Mutating an antibody against a TusA-related sulfurtransferase

The target is a bacterial TusA-related sulfurtransferase, or possibly one domain of it: MDIKLVNRSKVKSSKKRTSKFKPLLEAIEKLKPGGQAVEVSYTNEKNINSMRTAVYQFGKQNDIKVKSRRDADNKKIYFFRDK

The starting antibody Fv, with heavy (HC) and light (LC) chains each numbered sequentially: VH: EVQLVESGGGLVQPGGSLRLSCAASGFTFSKRNMNWVRQAPGKGLEWVGEIEREGSGHTTHYAESVKGRFTISRDDSKNSLYLQMNSLKTEDTAVYYCARLPPGVPGSTNPDLNLAPWGQGTTVTVSS VL: DIVMTQTPLSLSVTPGQPASISCKSSQSLTIEAGNYYLNWVLQKPGQSPQRLIYEASYRDSGVPDRFSGSGSGTDFTLKISRVEAEDVGVYYCMQDDSGYTFGQGTKLEIK

This is the structural model for those sequences.
Amino acid sequence: MDIKLVNRSKVKSSKKRTSKFKPLLEAIEKLKPGGQAVEVSYTNEKNINSMRTAVYQFGKQNDIKVKSRRDADNKKIYFFRDK
Amino acid sequence: EVQLVESGGGLVQPGGSLRLSCAASGFTFSKRNMNWVRQAPGKGLEWVGEIEREGSGHTTHYAESVKGRFTISRDDSKNSLYLQMNSLKTEDTAVYYCARLPPGVPGSTNPDLNLAPWGQGTTVTVSS
Amino acid sequence: DIVMTQTPLSLSVTPGQPASISCKSSQSLTIEAGNYYLNWVLQKPGQSPQRLIYEASYRDSGVPDRFSGSGSGTDFTLKISRVEAEDVGVYYCMQDDSGYTFGQGTKLEIK
Repeated sequence: MDIKLVNRSKVKSSKKRTSKFKPLLEAIEKLKPGGQAVEVSYTNEKNINSMRTAVYQFGKQNDIKVKSRRDADNKKIYFFRDK
Repeated sequence: EVQLVESGGGLVQPGGSLRLSCAASGFTFSKRNMNWVRQAPGKGLEWVGEIEREGSGHTTHYAESVKGRFTISRDDSKNSLYLQMNSLKTEDTAVYYCARLPPGVPGSTNPDLNLAPWGQGTTVTVSS
Repeated sequence: DIVMTQTPLSLSVTPGQPASISCKSSQSLTIEAGNYYLNWVLQKPGQSPQRLIYEASYRDSGVPDRFSGSGSGTDFTLKISRVEAEDVGVYYCMQDDSGYTFGQGTKLEIK
């Protein structure tokens, strides 16, 4: 299952900081070991660092061992759980 | 206060079965992964297995040494963790701890996130 | 499986002197955000284990600042700047990257 996140520029800004990545974090919460990965398209490297930090902190807060792998040539990052 | 209390240990013959329980209190049990860790007499710590939180579907993971013989389950309504041990071997003799092994969140103000409690252990002796 | 190797397996230390324990993993425990899948656990005589350090270098609540963790990649170190009598016990490193694996343990004694 492909899960898509819209760029922040296409979403009216939220006054609350955590809503920036809410759809991504909801997808991360549903990851299964060895299951489907969350694919995110990005536009610049600064967004990747911010996104990774939010995902890792959310995972730690929820006992989810999430990993990531970047495909820089296609400007995608994948979040997944090892089996 | 956070507590994990194991029970159900005892003496059992090789090939036998035993079920351990762990009663949890003082934290939101259903939102946390839980683990069994054992320690053979005079030996080091050995991870036995993990059962994931309710939101992750209660998925289980096992050390190779116990796969196919041990089954971890939980009952979130009773804040209880279980270890069913079948086909026991003398090398399964150990103190069994129930534990939370969280990754830790530096700087967190939520006390539940960094709690890494261990129970006092229950002794299983497998002897012919 | 990730293998964790501790050295030394036994330490005898004069009170007030430093102690250092090495832990090596069979594969890197570093993630891109600078976080580490490395923990230190102490089991005092007759007691259950207790975590001292998580993410290689962060002390749990109530752990004295004479304990410090460091390292990255595959090489990690626990240091006690001045050993006290209450520090006796067995120290384990533990990885939580892929499952959980403990090192063999390092027994710390006072001489």

All structures and binding effects described here are computed predictions, and none is a laboratory measurement.

1. Problem: What do HC G55K, HC V105Y and LC E32D do to the starting antibody? Solution: The modelled interaction gets stronger, and this candidate becomes the parent sequence. In CDR-H2, glycine only grazes target E29, whereas lysine reaches it with a salt bridge. In CDR-H3, valine rests on target K60, while the larger tyrosine also covers Q57 and Q61 along that helix and hydrogen-bonds to Q57. The shorter acid in CDR-L1 keeps its salt bridge to target R52 and adds a hydrogen bond to S68. Any of the three may contribute.

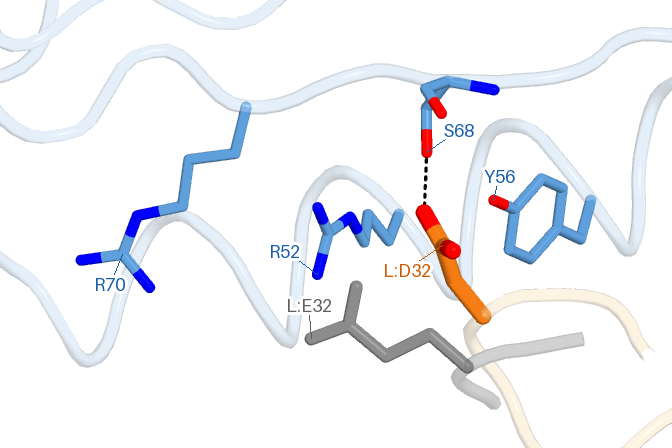
LC E32D near target R52, Y56, S68 and R70, with the old side chain gray, the new one orange and target residues blue. Here and below, any dashes link polar atoms that lie close in one sampled model; the text counts only contacts that most of the models share.

2. Problem: How does the antibody respond to the aromatic mutations HC R32Y, HC R53Y and HC Y105W? Solution: They are predicted to be severely damaging, and no reliable binding pose emerges. In the parent sequence, HC R32 in CDR-H1 pairs with target D63, and HC R53 in CDR-H2 with target E29. Tyrosine cannot form these salt bridges, a likely cost, although tryptophan may also fit poorly against the target helix.

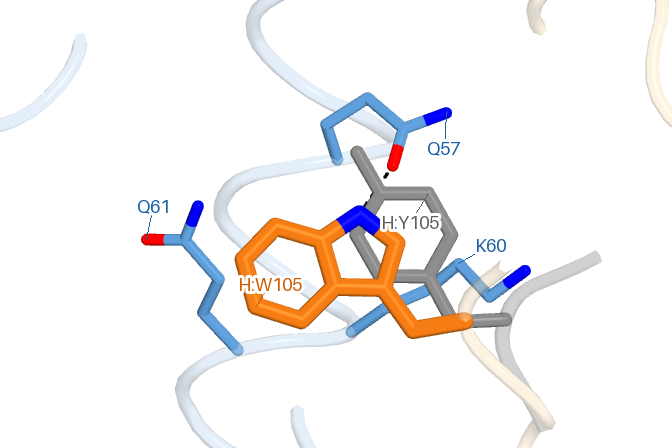
HC Y105W with target Q57, K60 and Q61.

3. Problem: What follows from HC K55G, HC Y105I and LC T30P? Solution: The modelled interaction gets much weaker, leaving the antibody's placement uncertain. Glycine gives up the salt bridge to target E29, and isoleucine lacks the hydroxyl and broad ring of tyrosine. LC T30 has no stable target contact, but proline there could distort CDR-L1.

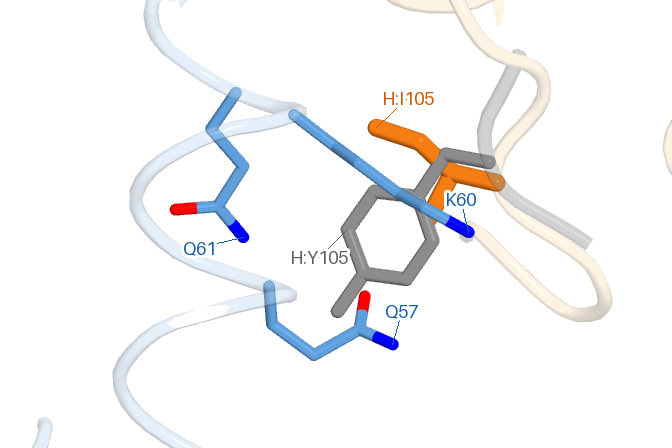
HC Y105I beside target Q57, K60 and Q61.

4. Problem: What is the effect of HC N33D, HC E52Q and HC Y105F, which all roughly preserve size? Solution: This candidate is predicted to be highly damaging, with no dependable pose. HC N33 in CDR-H1 lies against target D63 and hydrogen-bonds to it, so aspartate would probably be repelled. HC E52Q also removes the charge that pairs with target R81, and phenylalanine drops the hydroxyl of HC Y105.

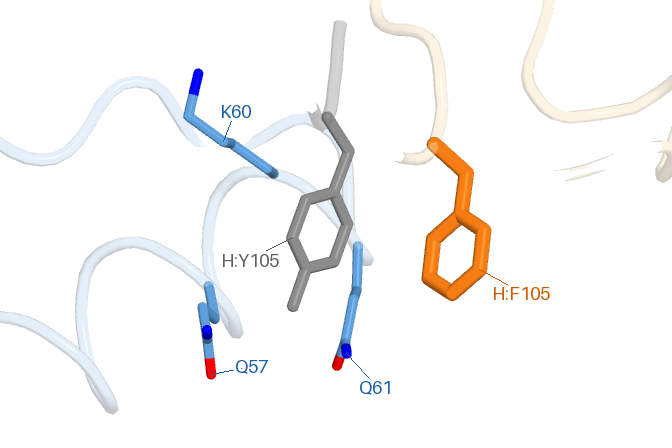
HC Y105F laid onto the parent pose, with target Q57, K60 and Q61.

5. Problem: How do HC P102D, LC Y37T and LC E55S fare? Solution: The modelled interaction becomes far weaker, and the complex cannot be placed with confidence. The parent contacts suggest several causes. HC P102D puts an acid near target D63, LC Y37T removes a ring resting on target K67, and LC E55S in CDR-L2 gives up the salt bridge to target K60.

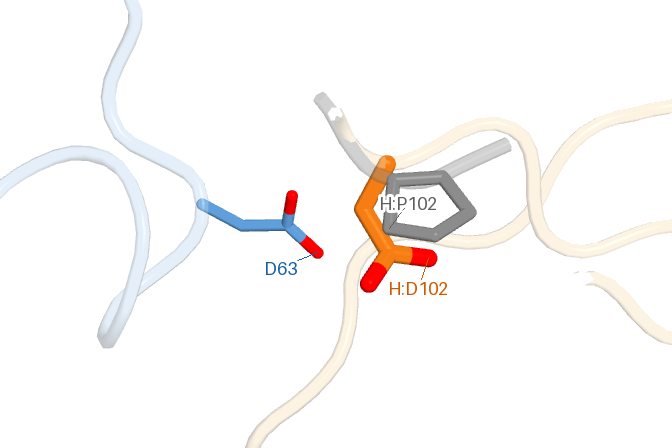
HC P102D with target D63.

6. Problem: What happens with HC N33Y, LC S98G and LC Y100L? Solution: The prediction is that they are very damaging, and no trustworthy pose results. Tyrosine may be too bulky where HC N33 fits against target D63. In CDR-L3, leucine replaces the ring lying on target K65, while glycine may loosen the loop at a position that only brushes target K83.

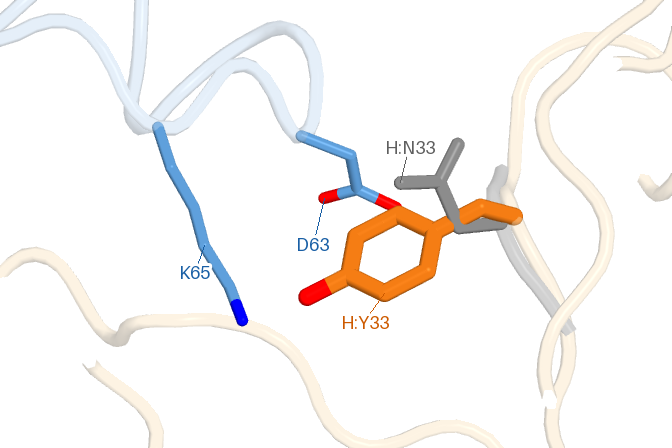
HC N33Y laid onto the parent pose, with target D63 and K65.

7. Problem: What comes of adding charges through LC I31D, LC Y58K and LC S61K? Solution: The set is predicted to be advantageous and enters the parent sequence. None of these CDR-L1 and CDR-L2 positions holds a lasting target contact before or after. Elsewhere, HC R32 settles against target D63, LC A33 meets target R52, and the LC D97 backbone hydrogen-bonds to target K67, while LC D32 loses its bond to target S68. The benefit may be indirect, as the contacts offer no clear cause.

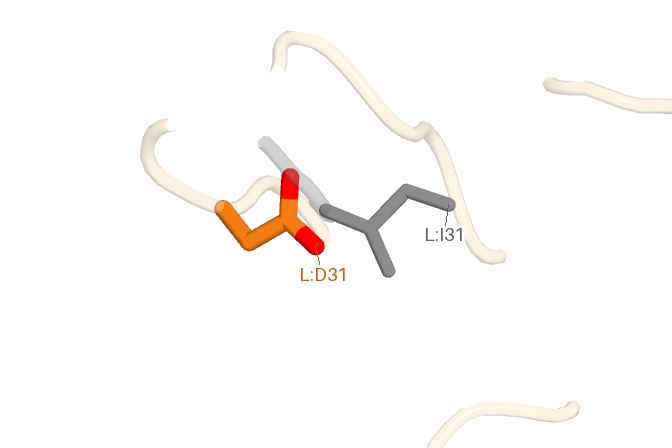
LC I31D, with no target residue close enough to be drawn.

8. Problem: How do LC N35I, LC Y37W and LC E55D compare with the new parent sequence? Solution: They are predicted to be tolerated, with essentially no change, and are not kept. Isoleucine lies more fully against target Y56, and tryptophan spreads over target K65 and K67. The shorter LC D55, however, loses the salt bridge to target K60, so added packing may offset the lost charge pair.

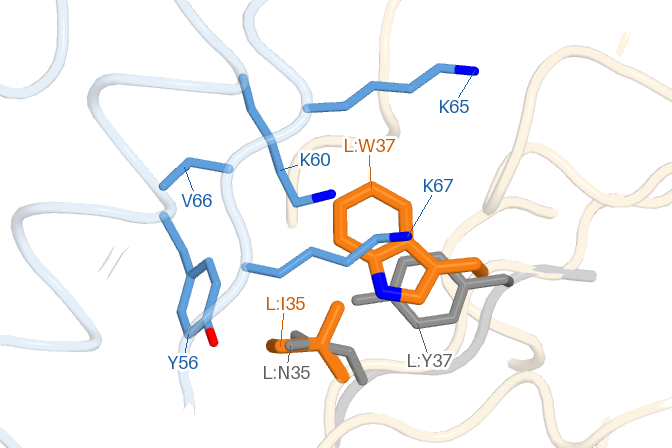
LC Y37W and LC N35I with target Y56, K60, K65 and K67.

9. Problem: What results from HC S56Y, HC G104Y and HC Y105S? Solution: The modelled interaction gets much weaker. HC Y56 reaches target I64, but HC Y104 finds no steady partner. HC S105 has only a backbone hydrogen bond to target K60 where tyrosine covers Q57, K60 and Q61. That lost surface, along with the broken salt bridge from HC R53 to target E29, plausibly outweighs new hydrogen bonds elsewhere.

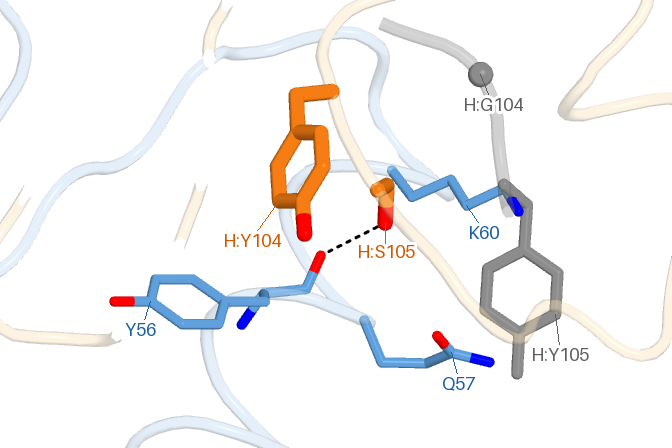
HC Y105S and HC G104Y near target Y56, Q57 and K60, with the parent laid onto the new pose.

10. Problem: What about HC S56T with HC P106M? Solution: The pair is predicted to be damaging. Threonine gains contact with target I64 as HC R53 loses it, suggesting an exchange with little net gain. Methionine, like the proline it replaces, does not engage the target, and LC Y100 loses a hydrogen bond to target K65.

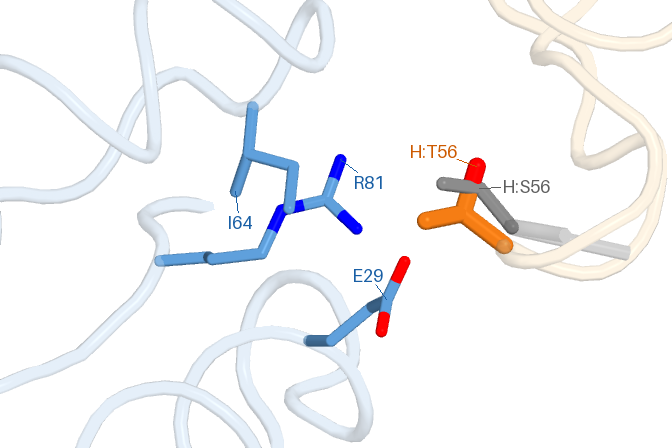
HC S56T with target E29, I64 and R81.

11. Problem: How does a candidate carrying HC P103D, HC G104Y and LC D32K behave? Solution: Its modelled interaction is far weaker, and its pose is unresolved. LC D32K turns the acidic partner of target R52 into a like charge, which probably repels it. The CDR-H3 proline and glycine make little target contact, but replacing them could reshape the loop.

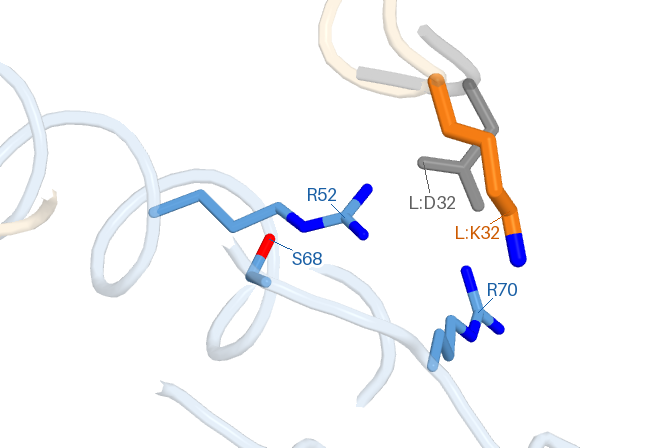
LC D32K laid onto the parent pose, with target R52, S68 and R70.

12. Problem: What do HC Y105F, LC N35P and LC Y100R change? Solution: The modelled interaction gets weaker. LC Y100 both rests on and hydrogen-bonds to target K65, whereas arginine brings a presumably unfavorable positive charge beside it. HC F105 keeps target K60 but loses Q57 and Q61. LC P35 meets target Y56, though LC A33 lets go of that ring.

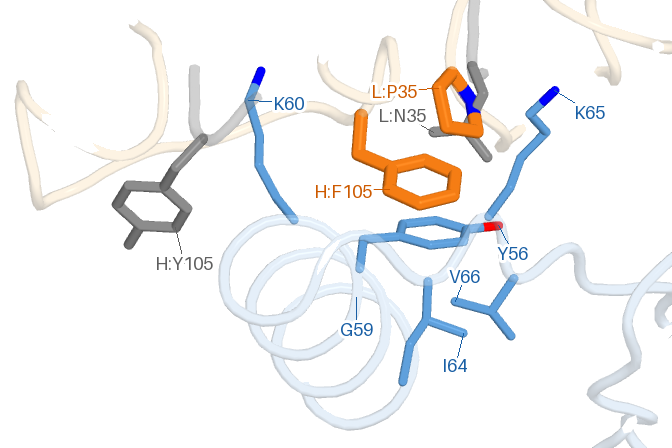
HC Y105F and LC N35P near target Y56, G59, K60 and K65, with the parent laid onto the new pose.

13. Problem: Where do HC E52Q, HC R53T and LC Y100Q lead? Solution: Together they are predicted to be strongly damaging. HC Q52 keeps a hydrogen bond to target R81 in place of the salt bridge. The short HC T53 loses the arginine's hold on target E29, N62 and I64, and LC Q100 no longer engages target K65. New contacts from HC S56 and HC H61 apparently do not compensate.

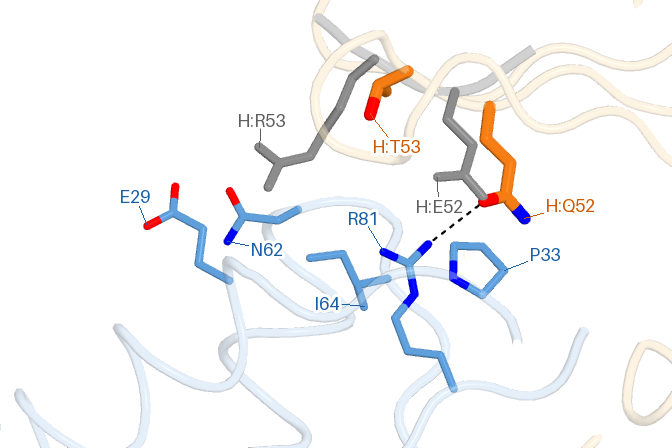
HC R53T and HC E52Q with target E29, N62, I64 and R81.

14. Problem: What happens when HC N33Y is paired with HC K55Y? Solution: A much weaker interaction is predicted, without a credible pose. The mutations remove the small amide at target D63 and a positive partner of target E29. Both candidates containing HC N33Y lose their pose, which is consistent with crowding, but neither isolates that mutation.

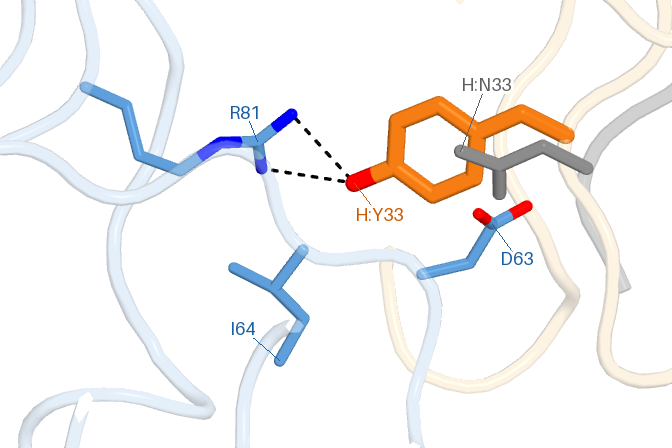
HC N33Y with target D63, I64 and R81.

15. Problem: How do HC K55G, HC P106K and LC A33N turn out? Solution: This combination is predicted to be damaging. Glycine forfeits the salt bridge to target E29, HC K106 finds no stable partner, and LC N33 touches target R52 and Y56 as alanine does. HC Y105 trades target Q61 for G59 and the backbone of I64 and V66, while LC Y100 loses its hydrogen bond to target K65. The missing charge pair is one plausible cause.

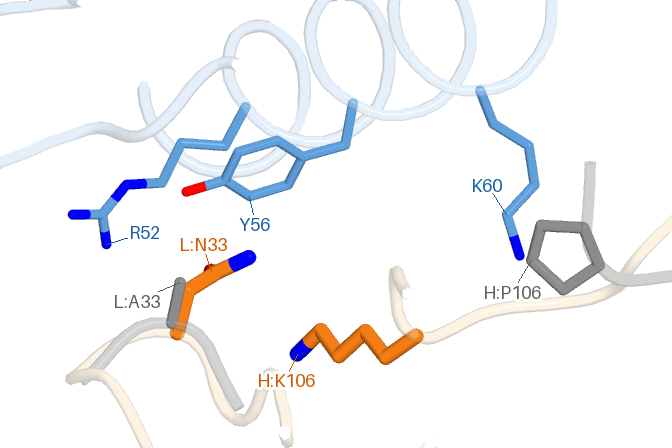
LC A33N and HC P106K with target R52, Y56 and K60.

16. Problem: What is the outcome of LC A33S with LC E55R? Solution: The modelled interaction weakens sharply. Serine adds a hydrogen bond to target Y56, but arginine loses the salt bridge to target K60 and may be repelled by it. The heavy chain also shifts its contacts, with HC R53 releasing target E29 and I64. The charge reversal seems the likelier cause.

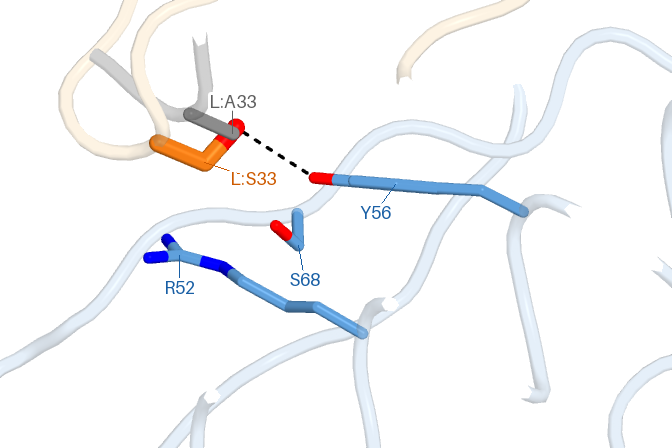
LC A33S with target R52, Y56 and S68.

17. Problem: What do the neighboring mutations HC Y105L and HC P106Y do? Solution: They are predicted to be advantageous and are carried forward. Where HC Y105 covers target Q57, K60 and Q61, leucine lies against Y56, G59 and K60, and its backbone hydrogen-bonds to K60. The new HC Y106 rests on target Y56, while proline has no steady contact. The pair may suit the nonpolar surface formed by that ring and the nearby glycine, though their contributions cannot be separated.

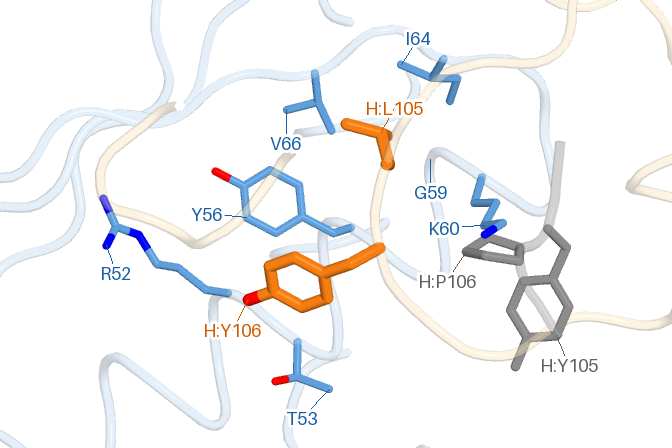
HC Y105L and HC P106Y near target Y56, G59 and K60, with the parent laid onto the new pose.

Candidate 17 is the best overall, with a modelled interaction much stronger than at the start. It carries HC G55K, V105L and P106Y, and LC I31D, E32D, Y58K and S61K.

Its sequence: VH: EVQLVESGGGLVQPGGSLRLSCAASGFTFSKRNMNWVRQAPGKGLEWVGEIEREKSGHTTHYAESVKGRFTISRDDSKNSLYLQMNSLKTEDTAVYYCARLPPGLYGSTNPDLNLAPWGQGTTVTVSS VL: DIVMTQTPLSLSVTPGQPASISCKSSQSLTDDAGNYYLNWVLQKPGQSPQRLIYEASKRDKGVPDRFSGSGSGTDFTLKISRVEAEDVGVYYCMQDDSGYTFGQGTKLEIK

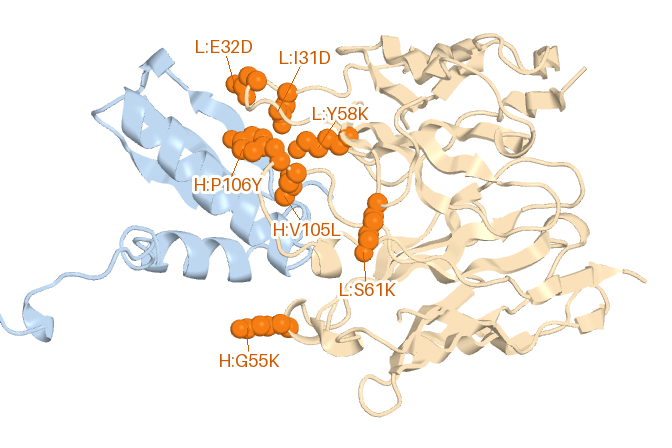
The whole final complex, with the target pale blue, the antibody pale orange and side chains that differ from the start as orange spheres.

Against this target, the predictions favor charges matched site by site. Positive HC R32 and HC R100 pair with target D63, and HC R53 and HC K55 with target E29. Acids meet the basic residues: HC E52 at target R81, LC D32 at target R52, LC E55 at target K60 and LC D97 at target K67.

Around these pairs, they favor a small neutral amide at HC 33 against target D63, and tyrosine at LC 100 beside target K65. On the target helix around Y56 and K60, the preferred combination is leucine at HC 105 with tyrosine at HC 106.

The predictions argue against reversing or removing the paired charges, placing acids near target D63 or a positive charge near target K65, enlarging HC 33, and shrinking HC 105 to serine. Extra contacts generally do not rescue a candidate that loses a salt bridge. Because every candidate combines mutations, each single-position preference remains an inference.